Interviewer: The target is a dUTPase from Clostridiaceae. What is its binding site like?

Target sequence: MNLKKLFELQENLDEHITKNHSLQGKSLLSEKILALQVELAELANETRCFKYWSIKSPSNKLTILEEYVDCLHFILTLGLEQNFKDLTLQPKNLNYSLTEQILNLYIDINDFMICSSKDHYITLFEDFLDLGINLGFSEKDVEKAYLKKNNINHDRQNNGY

Starting minibinder, 63 residues: VDPHRFTEASVRRRARELGASDRSLAYLLRLLVGIERGGPLVQRMAAAKIARVFELVAREAAQ

Backbone model:
């Protein structure tokens, strides 16, 4: 996965949002943390991994990928907030259930909120990439879906949203 | 990774040997709370994260 490209795309979008909403000089760490937590819950809902009482199948793979990319958006902008963009990530593809991985990601998010160090950020991002592998997404699937969503978000800003 | 192989003394010693920053040490000590106070899932995840943080610190020291 070309992390430099993803961070550049996200930085351009973040600058556009900052300008359109007069956010210069404002820290948005709390808002971005909460947004990531909400998007992670939406991803969990589409996988239905925790719904032991239901026989319904998960949502289709493209719907799940869209929610995964929504989470990726906030992970990237959190890294930019702290200036963590020169990274090499090594996901481990650990043998955990989806429920376990998502619970672990909530722990990672909270740990990052408490202490926003580079170690916390790398841990969060590597664990997030491990989730993507378990969901069956290739790096190219994620990059393509991110670019599509990034273009939609730019269009929203250009149209006054 | 066995969660109980990590103690405060061993983590502080290894962090010192690797030249870990104060922030990295704070994270390692935070993760030790998961070893000491967490249930089995949290203990296993904390142990894996401690190992990862040591790998990251060692990698930076080698640069």
């Amino acid at each position: 996965m070309n992390l430099k490209k993803l961070f550049e795309l996200q930085e351009n979008l973040d600058e556009h949002i900052t300008k359109n909403h007069s956010l210069q000089g404002k820290s948005l760490l709390s808002e971005k943390i909460l947004a990531l937590q909400v998007e992670l819950a939406e991803l969990a809902n589409e996988t239905r991994c925790f719904k032991y009482w239901s026989i319904k199948s998960p949502s289709n793979k493209l719907t799940i990928l869209e929610e995964y990319v929504d989470c990726l958006h906030f992970i990237l902008t959190l890294g930019l907030e702290q200036n963590f963009k020169d990274l090499t990530l090594q996901p481990k593809n650990l043998n955990y259930s989806l429920t376990e991985q998502i619970l672990n990601l909530y722990i990672d998010i909270n740990d990052f909120m408490i202490c926003s160090s580079k170690d916390h950020y790398i841990t969060l991002f590597e664990d997030f990439l491990d989730l993507g592998i378990n969901l069956g997404f290739s790096e190219k699937d994620v990059e393509k879906a991110y670019l599509k969503k990034n273009n939609i978000n730019h269009d929203r800003q250009n149209n006054g949203y | 990774v066995d969660p109980h192989r990590f103690t405060e003394a061993s983590v502080r010693r290894r962090a010192r040997e690797l030249g870990a920053s104060d922030r990295s040490l704070a994270y390692l000590l935070r993760l030790l709370v998961g070893i000491e106070r967490g249930g089995p899932l949290v203990q296993r995840m904390a142990a894996a994260k401690i190992a990862r943080v040591f790998e990251l610190v060692a990698r930076e020291a080698a640069q």

Designer: The site is mostly helical, rich in acidic side chains and bordered by loops. The binder meets it with helices 2 and 3. All structures and outcomes here come from computation, not experiment.

Interviewer: What comes of changing binder arginine 23 to glutamate and alanine 48 to asparagine?

Designer: Predicted binding is improved, making this the working design. In helix 2, Glu23 rests against target Ser117, as arginine did. In helix 3, Asn48 touches target Leu94 and hydrogen-bonds to Tyr96, where alanine had no steady contact. Either replacement could be responsible.

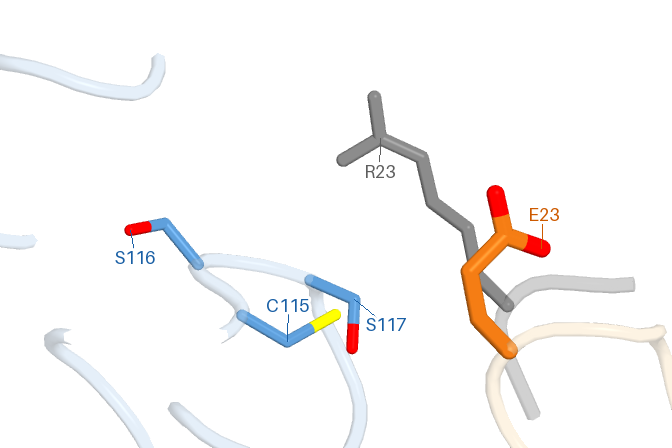
Arginine 23 to glutamate, with the old side chain gray, the new one orange, and target Cys115, Ser116 and Ser117 blue. Throughout, dashed lines are the polar contacts of just the one model drawn; the description keeps to bonds found in a majority of the models.

Interviewer: And tyrosine 27 to serine in helix 2, with leucine 56 to valine in helix 3?

Designer: Predicted binding is greatly reduced, with no reliable bound arrangement. Tyr27 covered target Asp111, Asp119, His120 and Thr123, while Leu56 met Asp119 and Ile122. Shortening both may remove too much packing.

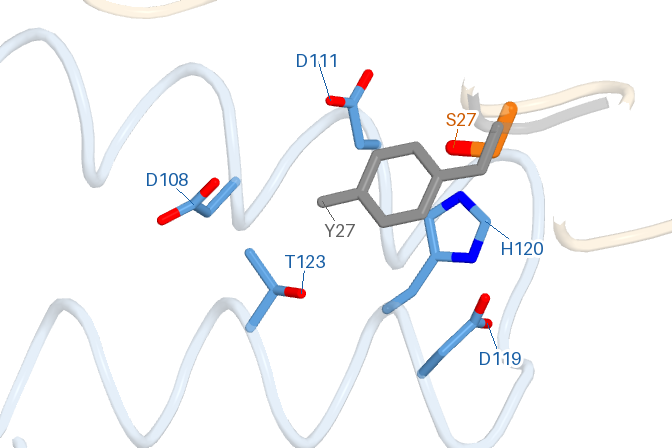
Tyrosine 27 to serine, overlaid on the earlier pose, near target Asp111, Asp119, His120 and Thr123.

Interviewer: What about leucine 56 to arginine?

Designer: This improves predicted binding and joins the working design. Arg56 still lies against target Ile122 and adds salt bridges to Asp119 and Glu126. A long chain with a positive tip seems well suited to a hydrophobic spot flanked by acids.

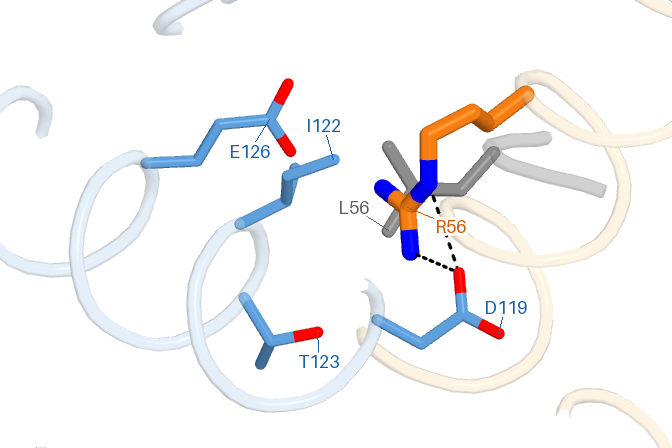
Leucine 56 to arginine, with target Asp119, Ile122 and Glu126.

Interviewer: In helix 3, methionine 45 to histidine?

Designer: Predicted binding is sharply reduced. Methionine lay against target Glu100 and Asn104; histidine meets Asn104 and Ile107 and hydrogen-bonds to Asp108, while binder Lys49 loses its bond to target Asn104. The rigid ring may fit less well than a flexible chain reaching Glu100.

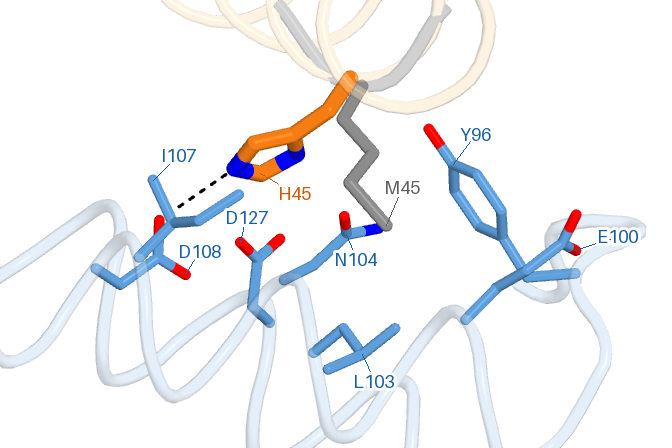
Methionine 45 to histidine, with target Glu100, Asn104, Ile107 and Asp108.

Interviewer: In the same helix, valine 42 to tryptophan and arginine 52 to serine?

Designer: The pair reduces predicted binding. Valine only grazed target Ile107, whereas Trp42 covers Leu103, Asn104 and Ile107. Ser52 hydrogen-bonds to target Lys92 but gives up arginine's salt bridges to Glu126, Asp127 and Asp130, which probably outweighs the added packing.

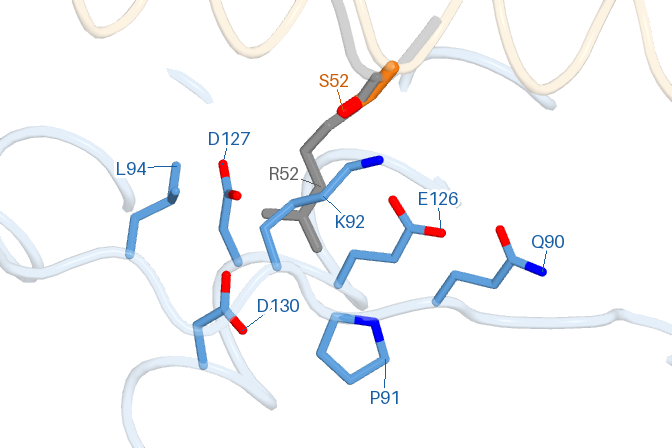
Arginine 52 to serine, with target Lys92, Glu126, Asp127 and Asp130.

Interviewer: How about leucine 41 to proline with arginine 56 to lysine?

Designer: Predicted binding is much reduced, and the binder cannot be placed with confidence. Leu41 touched target Glu100, and proline may distort helix 3. Lysine keeps the charge but may not span target Asp119 and Glu126.

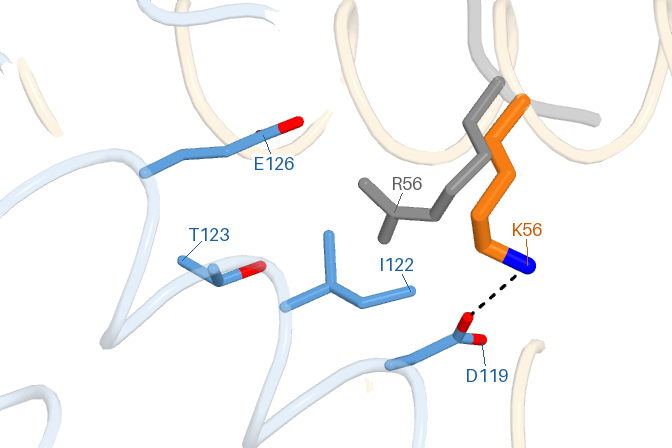
Arginine 56 to lysine, with target Asp119, Ile122 and Glu126.

Interviewer: Tyrosine 27 to leucine, together with arginine 59 to alanine?

Designer: There is a large reduction in predicted binding. Leu27 stays against target Asp119 and His120 but loses tyrosine's packing and hydrogen bond with Thr123. In helix 3, Ala59 drops the bond to target Gln90. Either loss could matter.

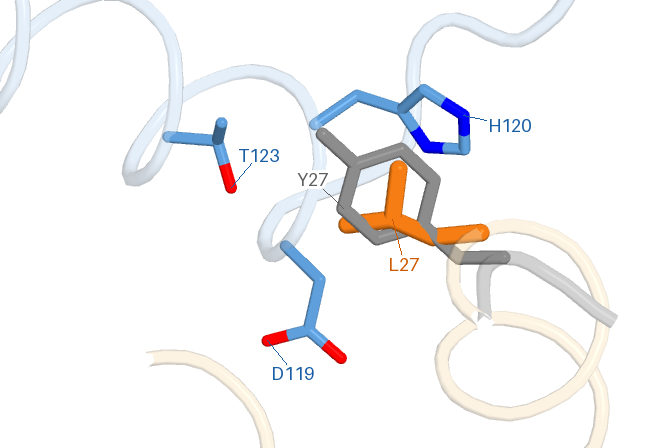
Tyrosine 27 to leucine, with target Asp119, His120 and Thr123.

Interviewer: And tyrosine 27 to alanine with methionine 45 to glutamine?

Designer: Predicted binding is improved, and both enter the working design. Gln45, flexible like methionine but polar, lies against target Tyr96 and Asn104 and hydrogen-bonds to the Glu100 backbone. Ala27 loses target Thr123 but keeps Asp119 and His120. It may make room for binder Arg30, which now settles against target Asp111, Ile114 and His120. Neither replacement can be credited separately.

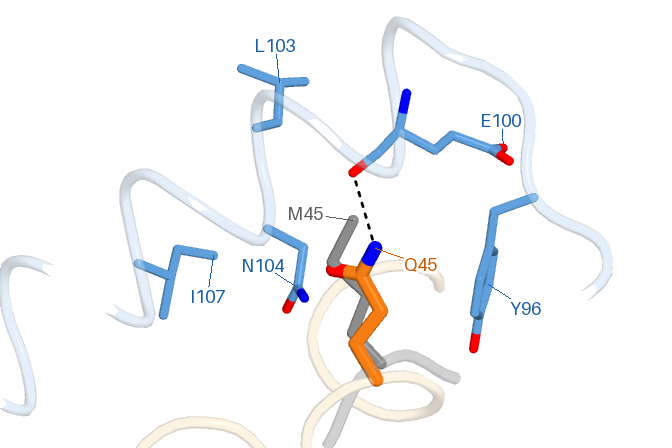
Methionine 45 to glutamine, with target Tyr96, Glu100 and Asn104.

Interviewer: In helix 2, serine 24 to asparagine?

Designer: Predicted binding is essentially unchanged, so serine stays. Both small polar side chains hydrogen-bond to target Asp119.

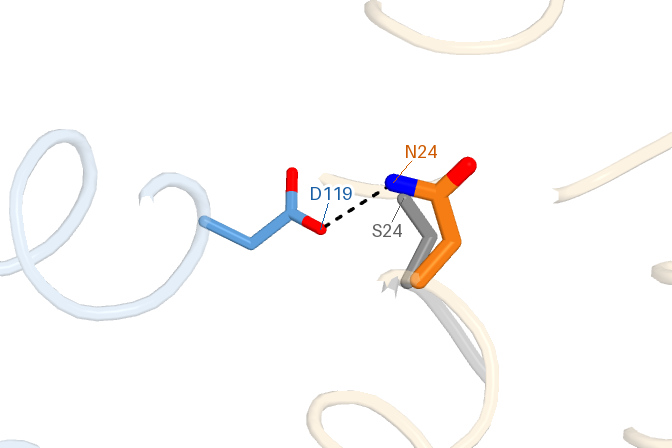
Serine 24 to asparagine, beside target Asp119.

Interviewer: What does lysine 49 to histidine do in helix 3?

Designer: It greatly reduces predicted binding. Lysine formed a salt bridge with target Asp108 and a hydrogen bond with Asn104. Histidine, shorter and mostly neutral, makes neither, touching His120 and bonding to Thr123, apparently a poor exchange.

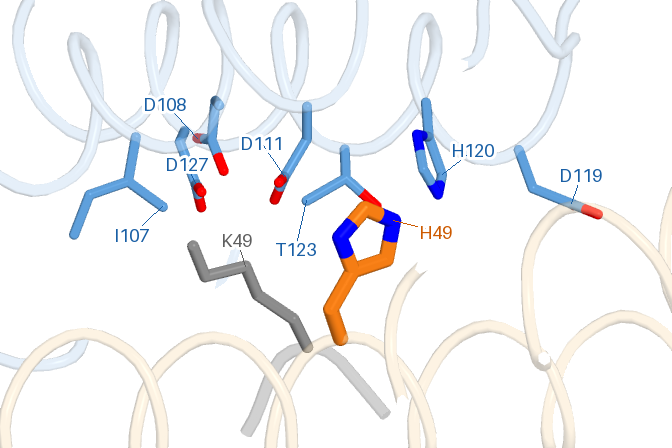
Lysine 49 to histidine, with target Asp108, His120 and Thr123.

Interviewer: Serine 24 to tyrosine, plus arginine 56 to serine?

Designer: Predicted binding is heavily reduced, and no dependable complex emerges. Serine cannot supply arginine's salt bridges to target Asp119 and Glu126, and tyrosine may be too bulky where Ser24 bonded to Asp119.

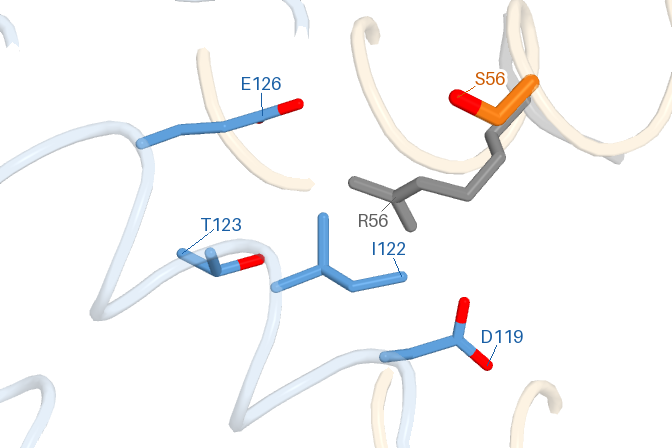
Arginine 56 to serine, overlaid on the earlier pose, near target Asp119 and Glu126.

Interviewer: What about arginine 52 to leucine?

Designer: That alone greatly reduces predicted binding and leaves the binder's placement uncertain. Arg52 paired with target Glu126 and Asp127 and bonded to the Thr123 backbone. Leucine can do neither, suggesting that this patch needs a charged partner.

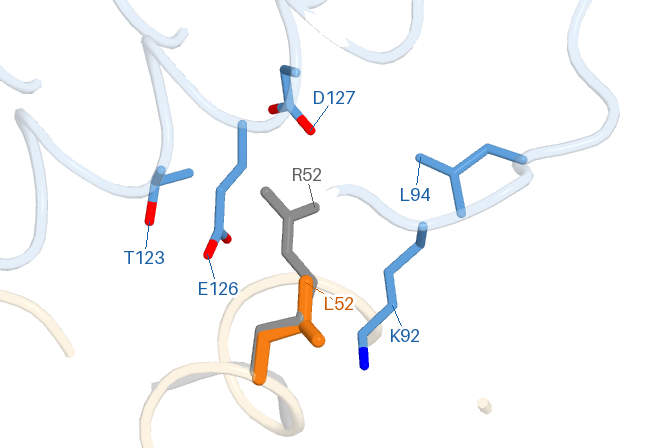
Arginine 52 to leucine, overlaid on the earlier pose, near target Thr123, Glu126 and Asp127.

Interviewer: In helix 2, alanine 27 to lysine and arginine 30 to asparagine?

Designer: Predicted binding is strongly reduced. Lys27 adds hydrogen bonds to target Thr123 and the Asp119 backbone, but Asn30 has no steady contact. Losing arginine's packing and its salt bridge to target Asp111 plausibly costs more than lysine adds.

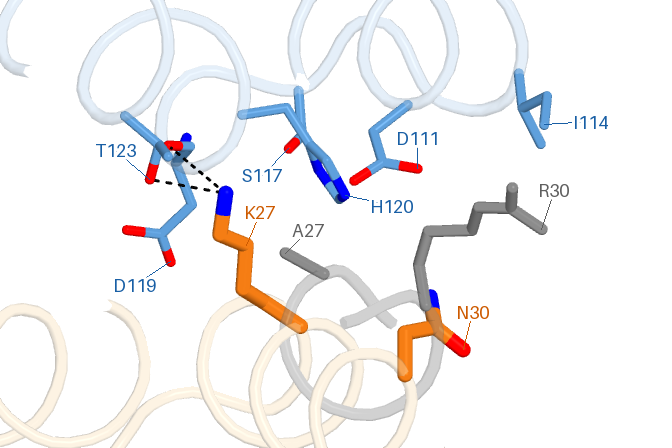
Alanine 27 to lysine and arginine 30 to asparagine, with target Asp111, Asp119, His120 and Thr123.

Interviewer: And arginine 52 to lysine?

Designer: This variant has reduced predicted binding. Lysine keeps the salt bridge to target Glu126 but loses Asp127, Lys92 and the Thr123 backbone. Charge alone seems insufficient, since arginine's broad tip can engage several partners at once.

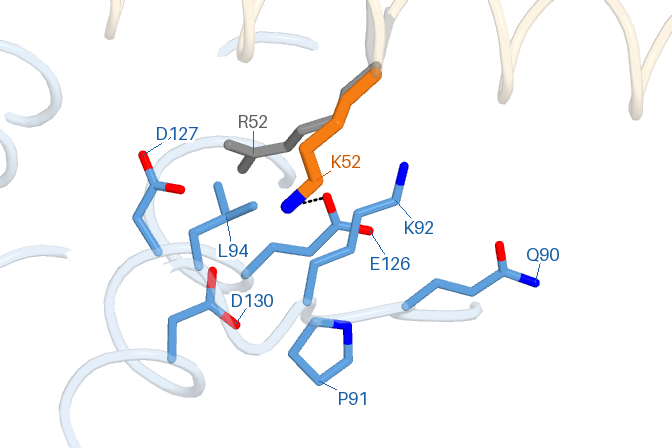
Arginine 52 to lysine, with target Lys92, Glu126 and Asp127.

Interviewer: Glutamate 23 to aspartate, with alanine 27 to leucine?

Designer: Predicted binding is reduced by a wide margin. The shorter Asp23 keeps target Ser117 but loses a hydrogen bond to the Lys118 backbone. Leu27 touches the same residues as alanine, yet binder Arg30 and Leu31 both lose target His120, perhaps through crowding.

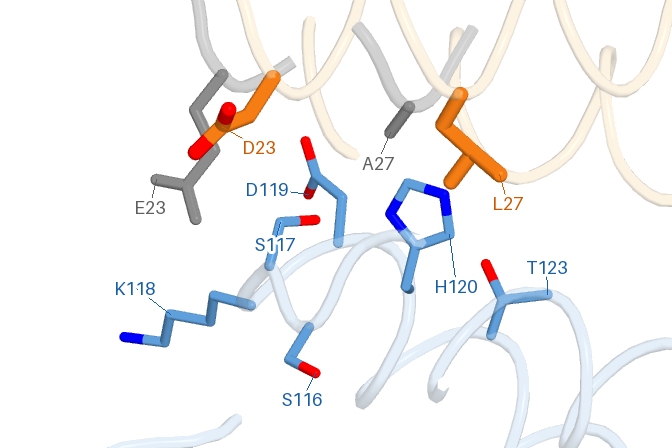
Alanine 27 to leucine and glutamate 23 to aspartate, with target Ser117, Lys118, Asp119 and His120.

Interviewer: In helix 3, leucine 41 to arginine and glutamate 55 to tyrosine?

Designer: Together they greatly reduce predicted binding, with no trustworthy bound structure. Leu41 lay against target Tyr96 and Glu100, and Glu55 formed a salt bridge with target Lys92. Tyrosine lacks that negative charge, though either replacement could be at fault.

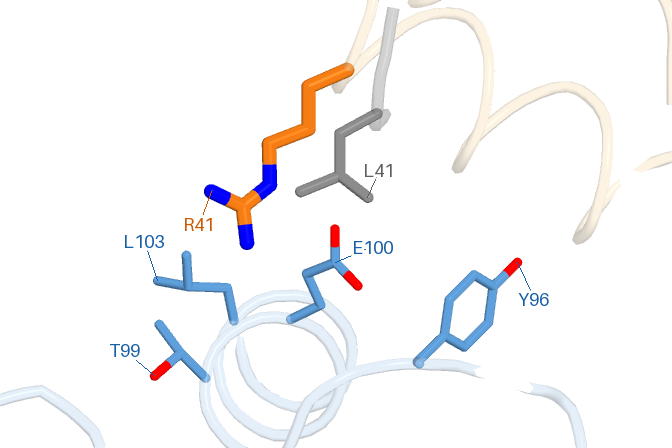
Leucine 41 to arginine, with target Tyr96, Glu100 and Leu103.

Interviewer: How does lysine 49 to asparagine fare?

Designer: Predicted binding is about unchanged, and the working design keeps lysine. Asparagine still touches target Thr123 and trades the Asp108 salt bridge for a hydrogen bond. Since histidine missed Asp108, a polar link there may matter more than charge.

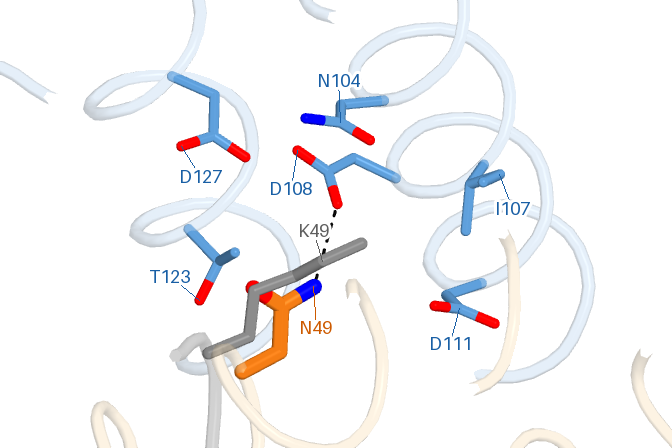
Lysine 49 to asparagine, with target Asn104, Asp108 and Thr123.

Interviewer: Valine 42 to isoleucine, with arginine 56 to aspartate?

Designer: Predicted binding is sharply reduced, without a convincing placement. Isoleucine is a modest change at a marginal contact. Aspartate is the likelier cause, putting negative charge where arginine paired with target Asp119 and Glu126.

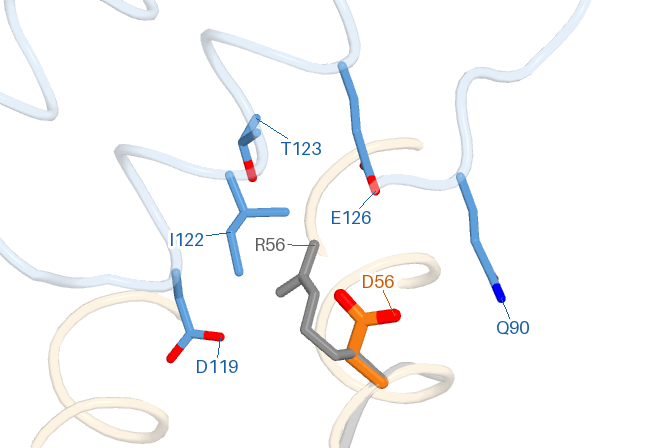
Arginine 56 to aspartate, overlaid on the earlier pose, near target Asp119 and Glu126.

Interviewer: And lysine 49 to glycine?

Designer: Predicted binding is greatly reduced, and how the binder sits is unclear. Glycine has no side chain to reach target Asp108 or Thr123, and it may also loosen helix 3.

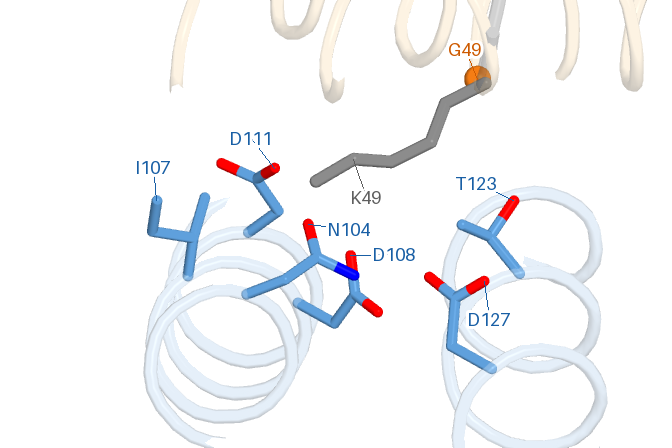
Lysine 49 to glycine, overlaid on the earlier pose, near target Asn104, Asp108 and Thr123.

Interviewer: Which design comes out best overall?

Designer: The one combining arginine 23 to glutamate, tyrosine 27 to alanine, methionine 45 to glutamine, alanine 48 to asparagine and leucine 56 to arginine. Predicted binding is greatly improved over the start, and the interface is modelled with confidence.

Its sequence: VDPHRFTEASVRRRARELGASDESLAALLRLLVGIERGGPLVQRQAANKIARVFERVAREAAQ

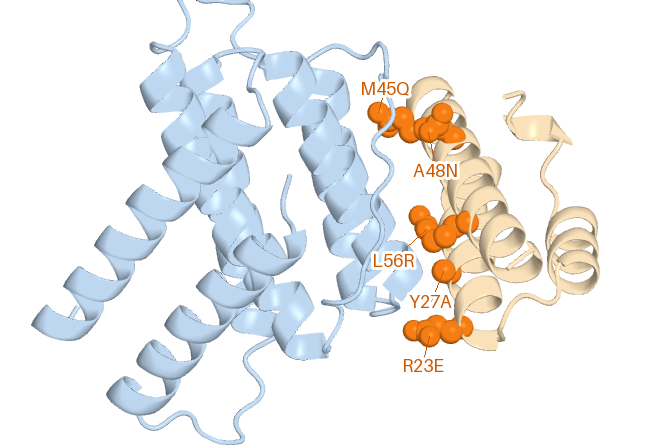
The whole final complex, with the target pale blue, the binder pale orange, and side chains that differ from the start as orange spheres.

Interviewer: What does this target want from a binder?

Designer: The predictions favor arginines facing its acids: binder Arg52 at target Glu126 and Asp127, Arg56 at target Asp119 and Glu126, and probably Arg30 at target Asp111. They also favor lysine or asparagine at binder position 49, reaching target Asp108, and a flexible chain such as glutamine at 45. Serine or asparagine suits 24. Glu23, Ala27 and Asn48 in the binder are supported only by paired replacements.

They argue against histidine at 45 or 49, glycine at 49, and leucine or even lysine at 52. Less certainly, they discourage short or acidic side chains at 56 and proline within helix 3.